# Shaping a minibinder against sirohydrochlorin cobaltochelatase

The starting design is an 88-residue helical minibinder that sits against a loop and adjoining helix of sirohydrochlorin cobaltochelatase from Euryarchaeota. All structures and binding outcomes here come from computational prediction, not experiment.

Target: MEALVLVGHGSKLPYSKQTVTEVADKIRAKGQFEVVEVGMMEFNHPTIPEAIQKVIDMGYKKIVVTPVFLAPGNHTERDIPTILGLLDEECHDENCDCHNHGHAHSHEHGHDHAHGHAHSHGDPMDIPEDVEIIYRKPMGADDRVIDIVLDRAKGL

Starting binder: GGELLKLFYKFLKTFPEEKLKEIAKMYDLEVEGLSKEELVNKLYELQKKYYEADPNDEEFEEVIYEFAKIAYGDITYKEFRKRLAAAQ

This is the structural model for those sequences.
């Protein structure tokens, strides 16, 4: 049982969210995922944590997260993975490098990050152990993207 | 800053109500049963939140210009600034 979460960049203008929402609607119509939600990186709601929490609350244990981005960059390679808990932000403090000479406290602080801020995208969300996040790559120079670009260049 | 936010609020009050509804719908905000004043307040609070998340007056003025183009049509930037100043 899989849920799809599309990630959009976000904007102070409505167009970014509008476009990703239209993509989500078209994917829903294809019926290949039981649920399709949208999470926005900046400014707009729902945020990525809000979208993922929504599908978790619906009972989904396998969540595919797909950025609706053309190219890789800091957002796809750092910011989104950080939110999803897929990166170790303490790589200078990594236990394999500490050689266990001192006991570094990799400890939970019990922080309540209940308020997602549009300008904050560095804090990992709390994801239950039994939930699998499957993070996918951006579109890249896919042949289908080439067709779209050529159509637009021709005024179609 | 804070002066541009205050001016934005006053500028929104000059918009036709149907255009305020159009803008709000573009942001997926609920518009049914809202007064013009409530529409203005919703759009103002949304943009205030965005501004506080990433303060940038130049960018914010461009957002206001996009709103003006929805409300008043394809006006020039010079005409937009004239209307914005007149809303004070």
């Amino acid at each position: 049982m899989e849920a799809l979460v599309l990630v959009g960049h976000g904007s102070k203008l409505p167009y970014s969210k509008q476009t990703v929402t239209e993509v989500a609607d078209k994917i829903r119509a294809k019926g290949q995922f039981e649920v399709v939600e949208v999470g926005m990186m900046e400014f707009n709601h729902p945020t990525i944590p809000e979208a993922i929490q929504k599908v978790i609350d619906m009972g989904y244990k396998k969540i595919v997260v797909t950025p609706v981005f053309l190219a890789p960059g800091n957002h796809t390679e750092r910011d989104i993975p950080t939110i999803l808990g897929l990166l170790d932000e303490e790589c200078h403090d990594e236990n394999c490098d500490c050689h266990n000479h001192g006991h570094a406290h990799s400890h939970e602080h019990g922080h309540d990050h209940a308020h997602g801020h549009a300008h904050s995208h560095g804090d990992p969300m709390d994801i239950p152990e039994d939930v699998e996040i499957i993070y996918r790559k951006p579109m890249g120079a896919d042949d289908r993207v080439i067709d779209i670009v050529l159509d637009r260049a021709k005024g179609l | 800053g804070g002066e541009l936010l205050k001016l934005f609020y006053k500028f929104l009050k000059t918009f036709p109500e149907e255009k305020l509804k159009e803008i709000a719908k573009m942001y997926d905000l609920e518009v049914e049963g809202l007064s013009k004043e409530e529409l203005v307040n919703k759009l103002y609070e949304l943009q205030k939140k965005y501004y506080e998340a990433d303060p940038n007056d130049e960018e914010f003025e461009e957002v206001i210009y996009e709103f003006a183009k929805i409300a008043y049509g394809d006006i020039t930037y010079k005409e937009f600034r004239k209307r914005l100043a007149a809303a004070q």

The binder surrounds target K12 with Y27, Q47, Y50, D54 and E59. Its V63 and E66 rest on target L13, its M26 covers target P14, Y15 and Q18, and its D28 pairs with target K17. Each variant mutates the current lead, initially this design, and is compared with it.

## Around the target's K12 loop

Would Y50→W/V63→T/E66→Y disrupt binding to the target?

Prediction: Yes, severely, and the lead stays. Binder Y50, in helix 3, lies against target K12 and F43 and hydrogen-bonds to N44, while V63 and E66 meet L13 from helix 4. The variant has no reliable placement. Larger rings may crowd the site, or polar threonine may suit leucine poorly.

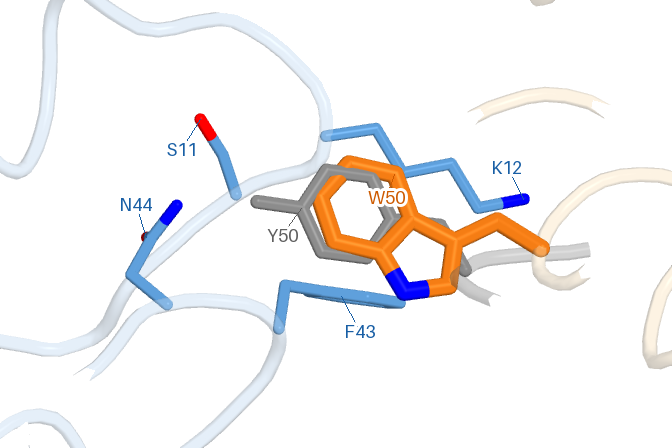
Y50→W near target K12, F43 and N44, with the old side chain gray, the new one orange and target residues blue. Dashes in these pictures mark polar contacts in a single prediction; some don't hold up in repeat predictions, and the text doesn't count them.

If I introduce D28→S/E59→Y, does binding go down?

Prediction: No, it holds about steady, and the lead is unchanged. Loop residue 28 loses its salt bridge to target K17. Position 59, in helix 4, loses its bridge to target K12 but still packs there. Binder M26 gains a backbone hydrogen bond to target Q18, so the bridges seem dispensable or compensated.

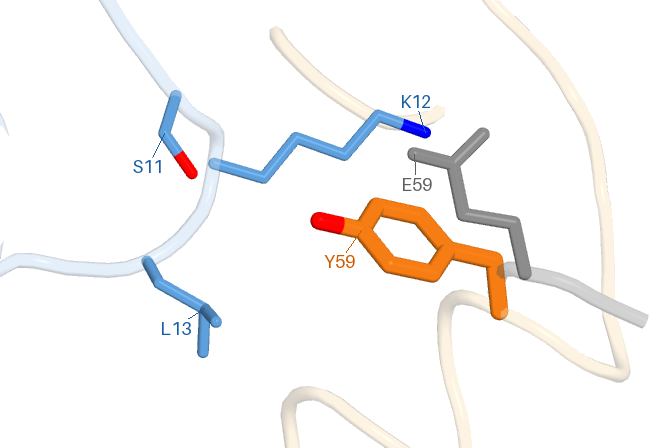
E59→Y beside target S11, K12 and L13.

Is Y27→R/D28→M a weaker or stronger partner for the target?

Prediction: Much weaker, so it is dropped. Binder Y27, in helix 2, covers target K12, L13 and P14 and hydrogen-bonds to the K12 backbone. The variant finds no dependable pose. Since serine is tolerated at 28, suspicion falls on arginine, which replaces a ring with positive charge near lysines, though methionine may contribute.

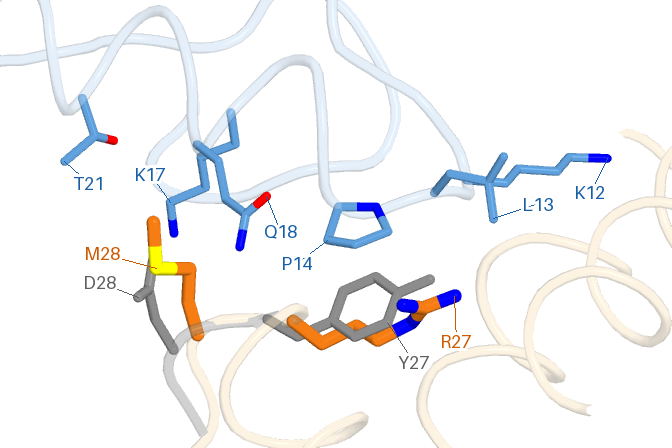
Y27→R/D28→M overlaid on the earlier pose, near target K12, L13, P14 and K17.

Would M26→Y/Y50→F disrupt binding?

Prediction: Yes, it weakens, and the lead stands. In helix 2, tyrosine keeps methionine's contacts with target P14 and Q18 but misses Y15. Binder F50 still meets target K12 and F43 but lacks the hydroxyl that bonds to N44. New packing by binder V63 on target K12 and binder I70 on target P14 apparently falls short of compensating.

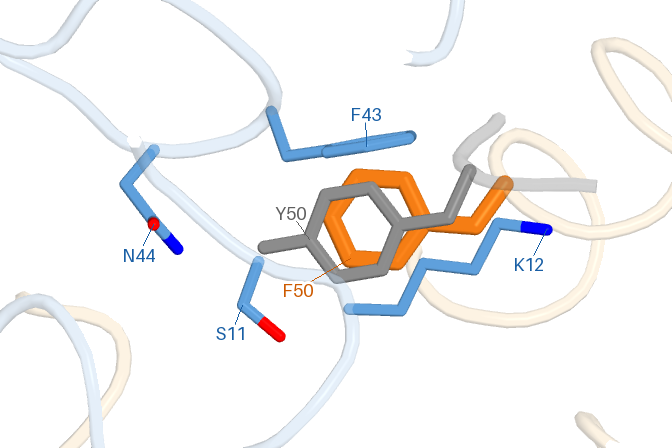
Y50→F among target K12, F43 and N44.

## Helix 4 and its surroundings

If I introduce V40→I/E59→D, does binding go down?

Prediction: No, it goes up, and this becomes the lead. Position 40, in helix 3, has no steady target contact either way. The shorter D59 only grazes target K12, giving up glutamate's salt bridge in this model. These contacts do not explain the gain.

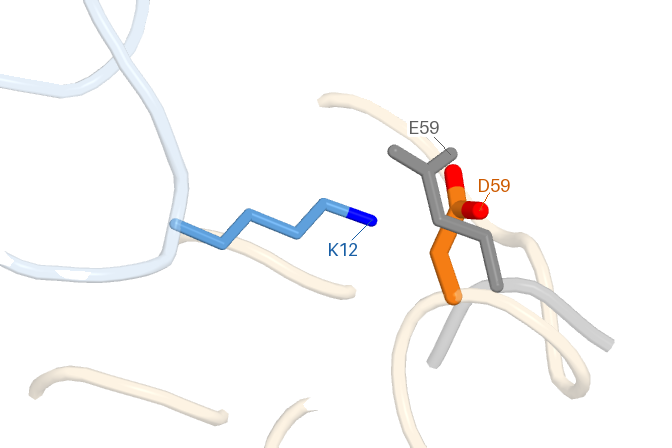
E59→D beside target K12.

Is F60→L/F67→Y a weaker or stronger partner?

Prediction: Stronger, and both mutations are kept. Neither helix 4 phenylalanine steadily touches the target, and of their replacements only Y67 brushes target P14. Binder M26 gains packing and a backbone hydrogen bond with target Q18, while binder D28 trades its K17 salt bridge for packing. The binder may be settling differently on the target helix.

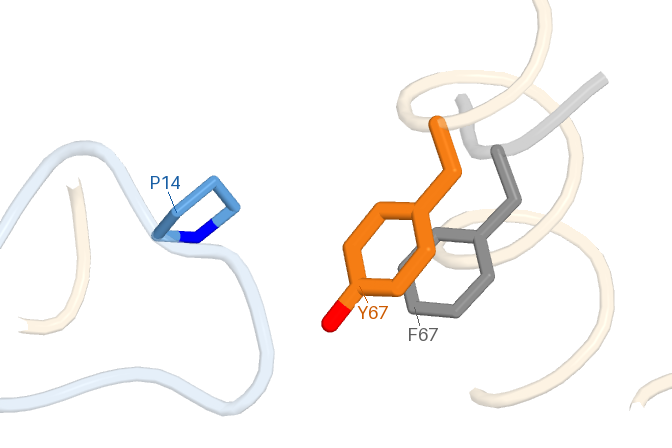
F67→Y near target P14.

## The face opposite P14, Y15 and Q18

Would M26→P/D54→E disrupt binding?

Prediction: Yes, badly, and the lead stays. Proline, which cannot donate a backbone hydrogen bond, loses target Y15 and the Q18 bond, though its backbone now bonds to K17. Loop residue D54 holds target K12 by backbone hydrogen bond and salt bridge in the lead, whereas the longer glutamate scarcely reaches K12 or F43. Binder Y50 also swaps its bond to target N44 for one to the F43 backbone. Either mutation could be responsible.

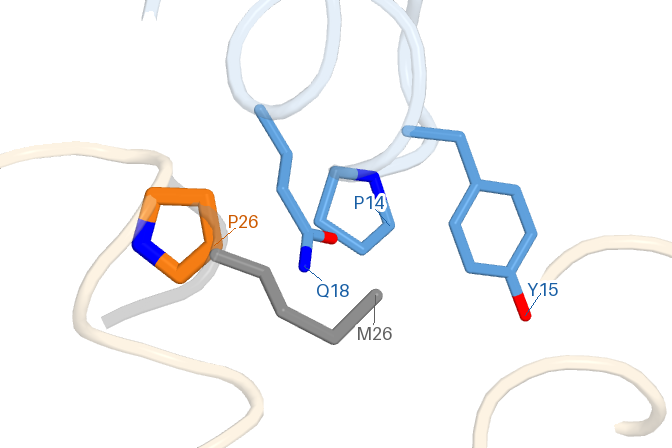
M26→P facing target P14, Y15 and Q18.

If I introduce M26→L/I70→V, does binding go down?

Prediction: Yes, it drops, so neither is kept. Branched leucine reaches only target P14, where slender methionine also spans Y15 and Q18. In helix 4, valine loses isoleucine's light touch on target Y15, and binder Q47 loses its bond to the K12 backbone. Hydrophobicity without reach seems insufficient.

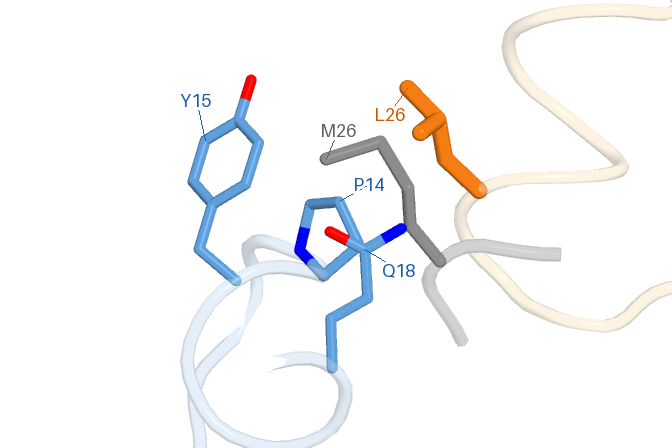
M26→L facing target P14, Y15 and Q18.

Is M26→Q/V63→F a weaker or stronger partner?

Prediction: Far weaker, leaving the lead in place. No convincing pose emerges. Glutamine brings a polar amide to methionine's patch on target P14 and Y15, and phenylalanine may be too bulky where valine fits against target K12 and L13.

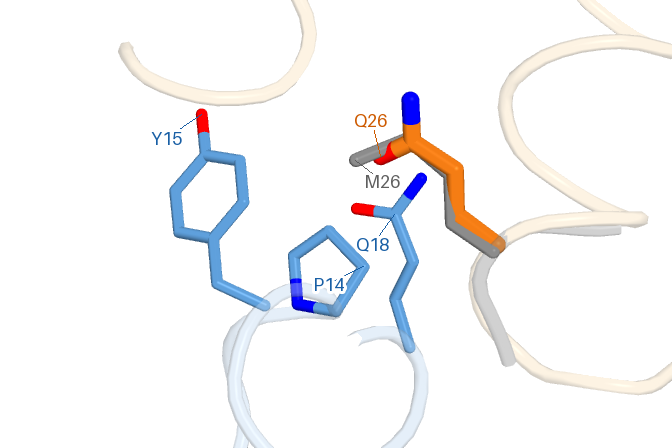
M26→Q overlaid on the earlier pose, by target P14, Y15 and Q18.

Would Y27→F/E66→R disrupt binding?

Prediction: Yes, sharply, and it is set aside. F27 retains target L13 and P14 but has no hydroxyl for the K12 backbone. The lead's E66 packs on and hydrogen-bonds to target Y15, while arginine keeps only L13. Binder M26 also lets go of target Q18. Losing these anchors together plausibly loosens the fit.

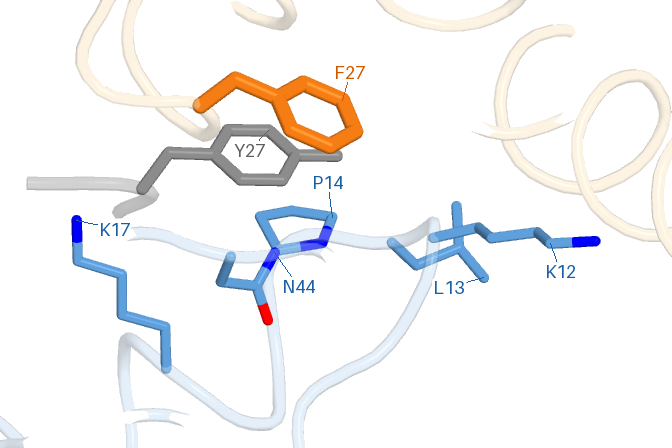
Y27→F near target K12, L13 and P14.

## Behind the interface and along its rim

If I introduce I64→M/A68→G, does binding go down?

Prediction: No, it rises, giving a new lead. Neither helix 4 position steadily contacts the target before or after, and binder D28 stops packing on target K17. Altered internal packing might help, but the contacts offer no explanation.

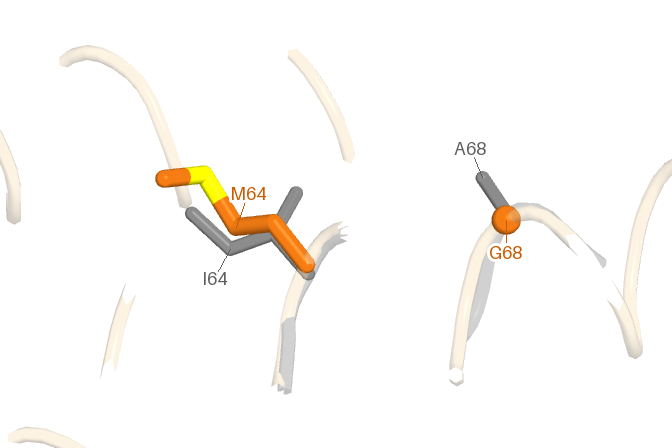
I64→M/A68→G, with no target residue close enough to draw.

Is I23→V/A24→L/A53→E a weaker or stronger partner?

Prediction: Stronger, and all three carry forward. In helix 2, position 23 still grazes target P14 and position 24 makes no steady contact. In helix 3, E53 newly brushes target F43, and nearby binder K49 gains a hydrogen bond to target H45. That wider rim may help, though no single mutation can be credited.

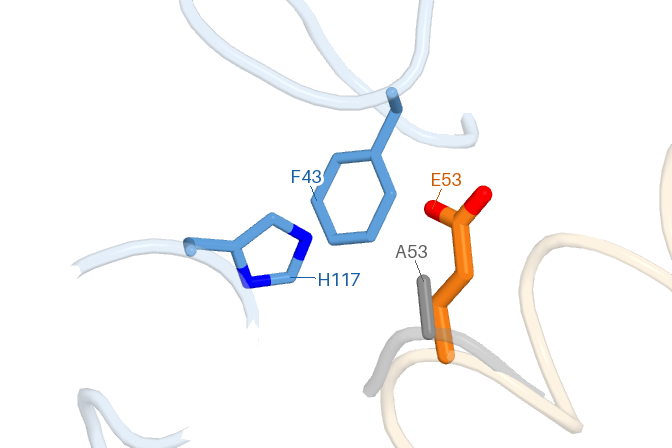
A53→E near target F43 and H117.

## Both sides of K12 and L13

Would Y27→F/Y50→R disrupt binding?

Prediction: Yes, drastically, and the lead holds. The variant cannot be placed with confidence. It removes the hydroxyls that bond to the target's K12 backbone and N44, and replaces the ring against F43 with a positive side chain that may repel K12.

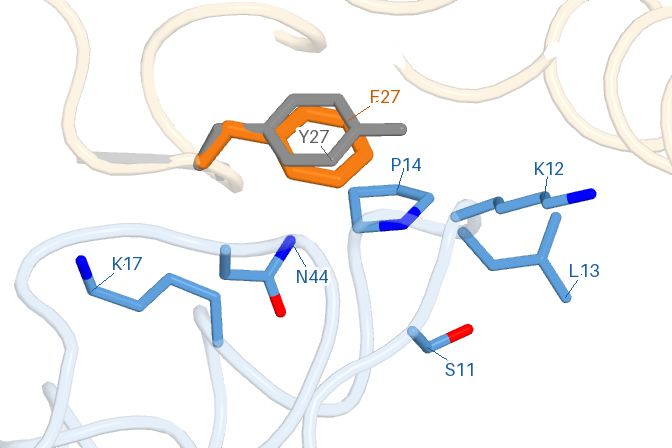
Y27→F overlaid on the earlier pose, near target K12, L13 and P14.

If I introduce D54→S/E62→A/E66→R, does binding go down?

Prediction: Yes, steeply, so the lead is retained. S54 keeps its backbone bond to target K12 and contact with F43, but loses the K12 packing and salt bridge. R66 again loses target Y15, while position 62, in helix 4, still just skims L13. Removing three acids and adding a base probably suits this lysine-bearing site poorly.

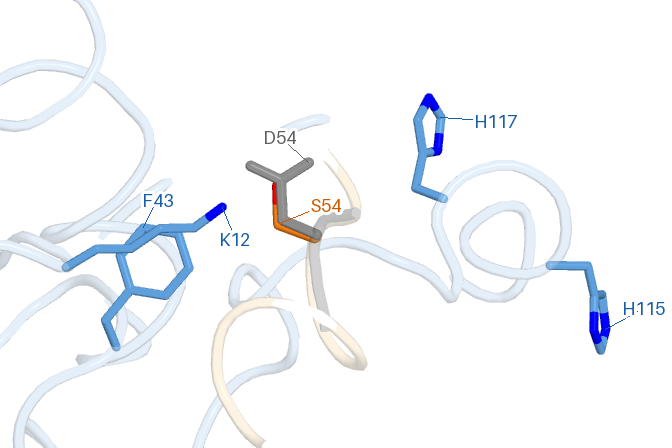
D54→S near target K12, F43, H115 and H117.

Is Y27→F/E66→I a weaker or stronger partner?

Prediction: Much weaker, and it is not kept. Both replacements preserve their packing, yet lose the hydrogen bonds to the target's K12 backbone and Y15. Binder Y67 also slips off target P14. This suggests the polar groups matter beyond filling space.

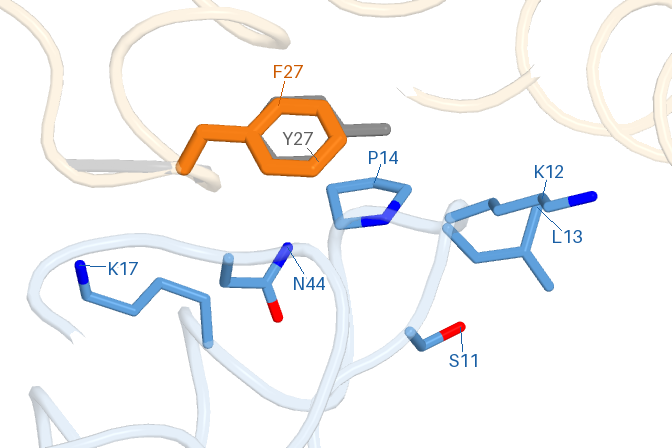
Y27→F beside target K12, L13 and P14.

## What this target wants

The best design combines I23→V/A24→L/V40→I/A53→E/E59→D/F60→L/I64→M/F67→Y/A68→G. It is predicted to bind far better than the start, with a confidently modelled interface.

Final binder: GGELLKLFYKFLKTFPEEKLKEVLKMYDLEVEGLSKEELINKLYELQKKYYEEDPNDEDLEEVMYEYGKIAYGDITYKEFRKRLAAAQ

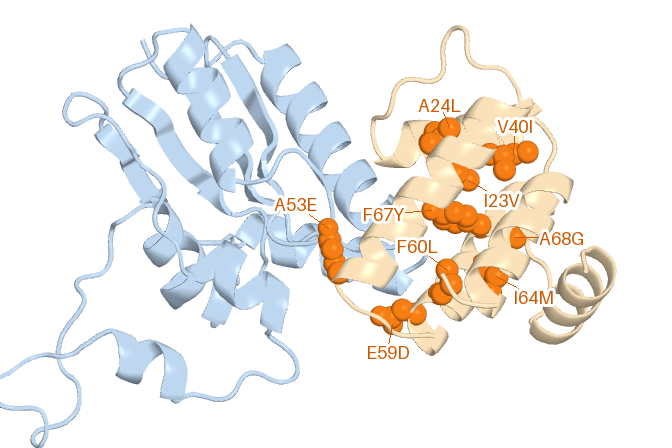
The final complex, with the target pale blue, the binder pale orange and changed side chains as orange spheres.

The predictions favor enclosing target K12. Binder Y27 and Q47 hydrogen-bond to its backbone, and short acids at 54 and 59 both form salt bridges with it in the final model, although 59 also tolerates tyrosine. Binder Y50 supplies a ring for target F43 and a hydroxyl for N44, with K49 reaching H45.

Across target L13 to Q18, they favor flexible methionine at 26, compact valine at 63, glutamate at 66 to bond with Y15, and tyrosine at 67 against P14. A salt bridge to target K17 appears optional.

They disfavor replacing M26 or D54, stripping the hydrogen-bonding groups from 27, 50 or 66, putting arginine at those three positions, and adding bulk at 63. These lessons are inferred from combined mutations. The predicted gains come from keeping those central residues while adjusting the rim and the positions behind it.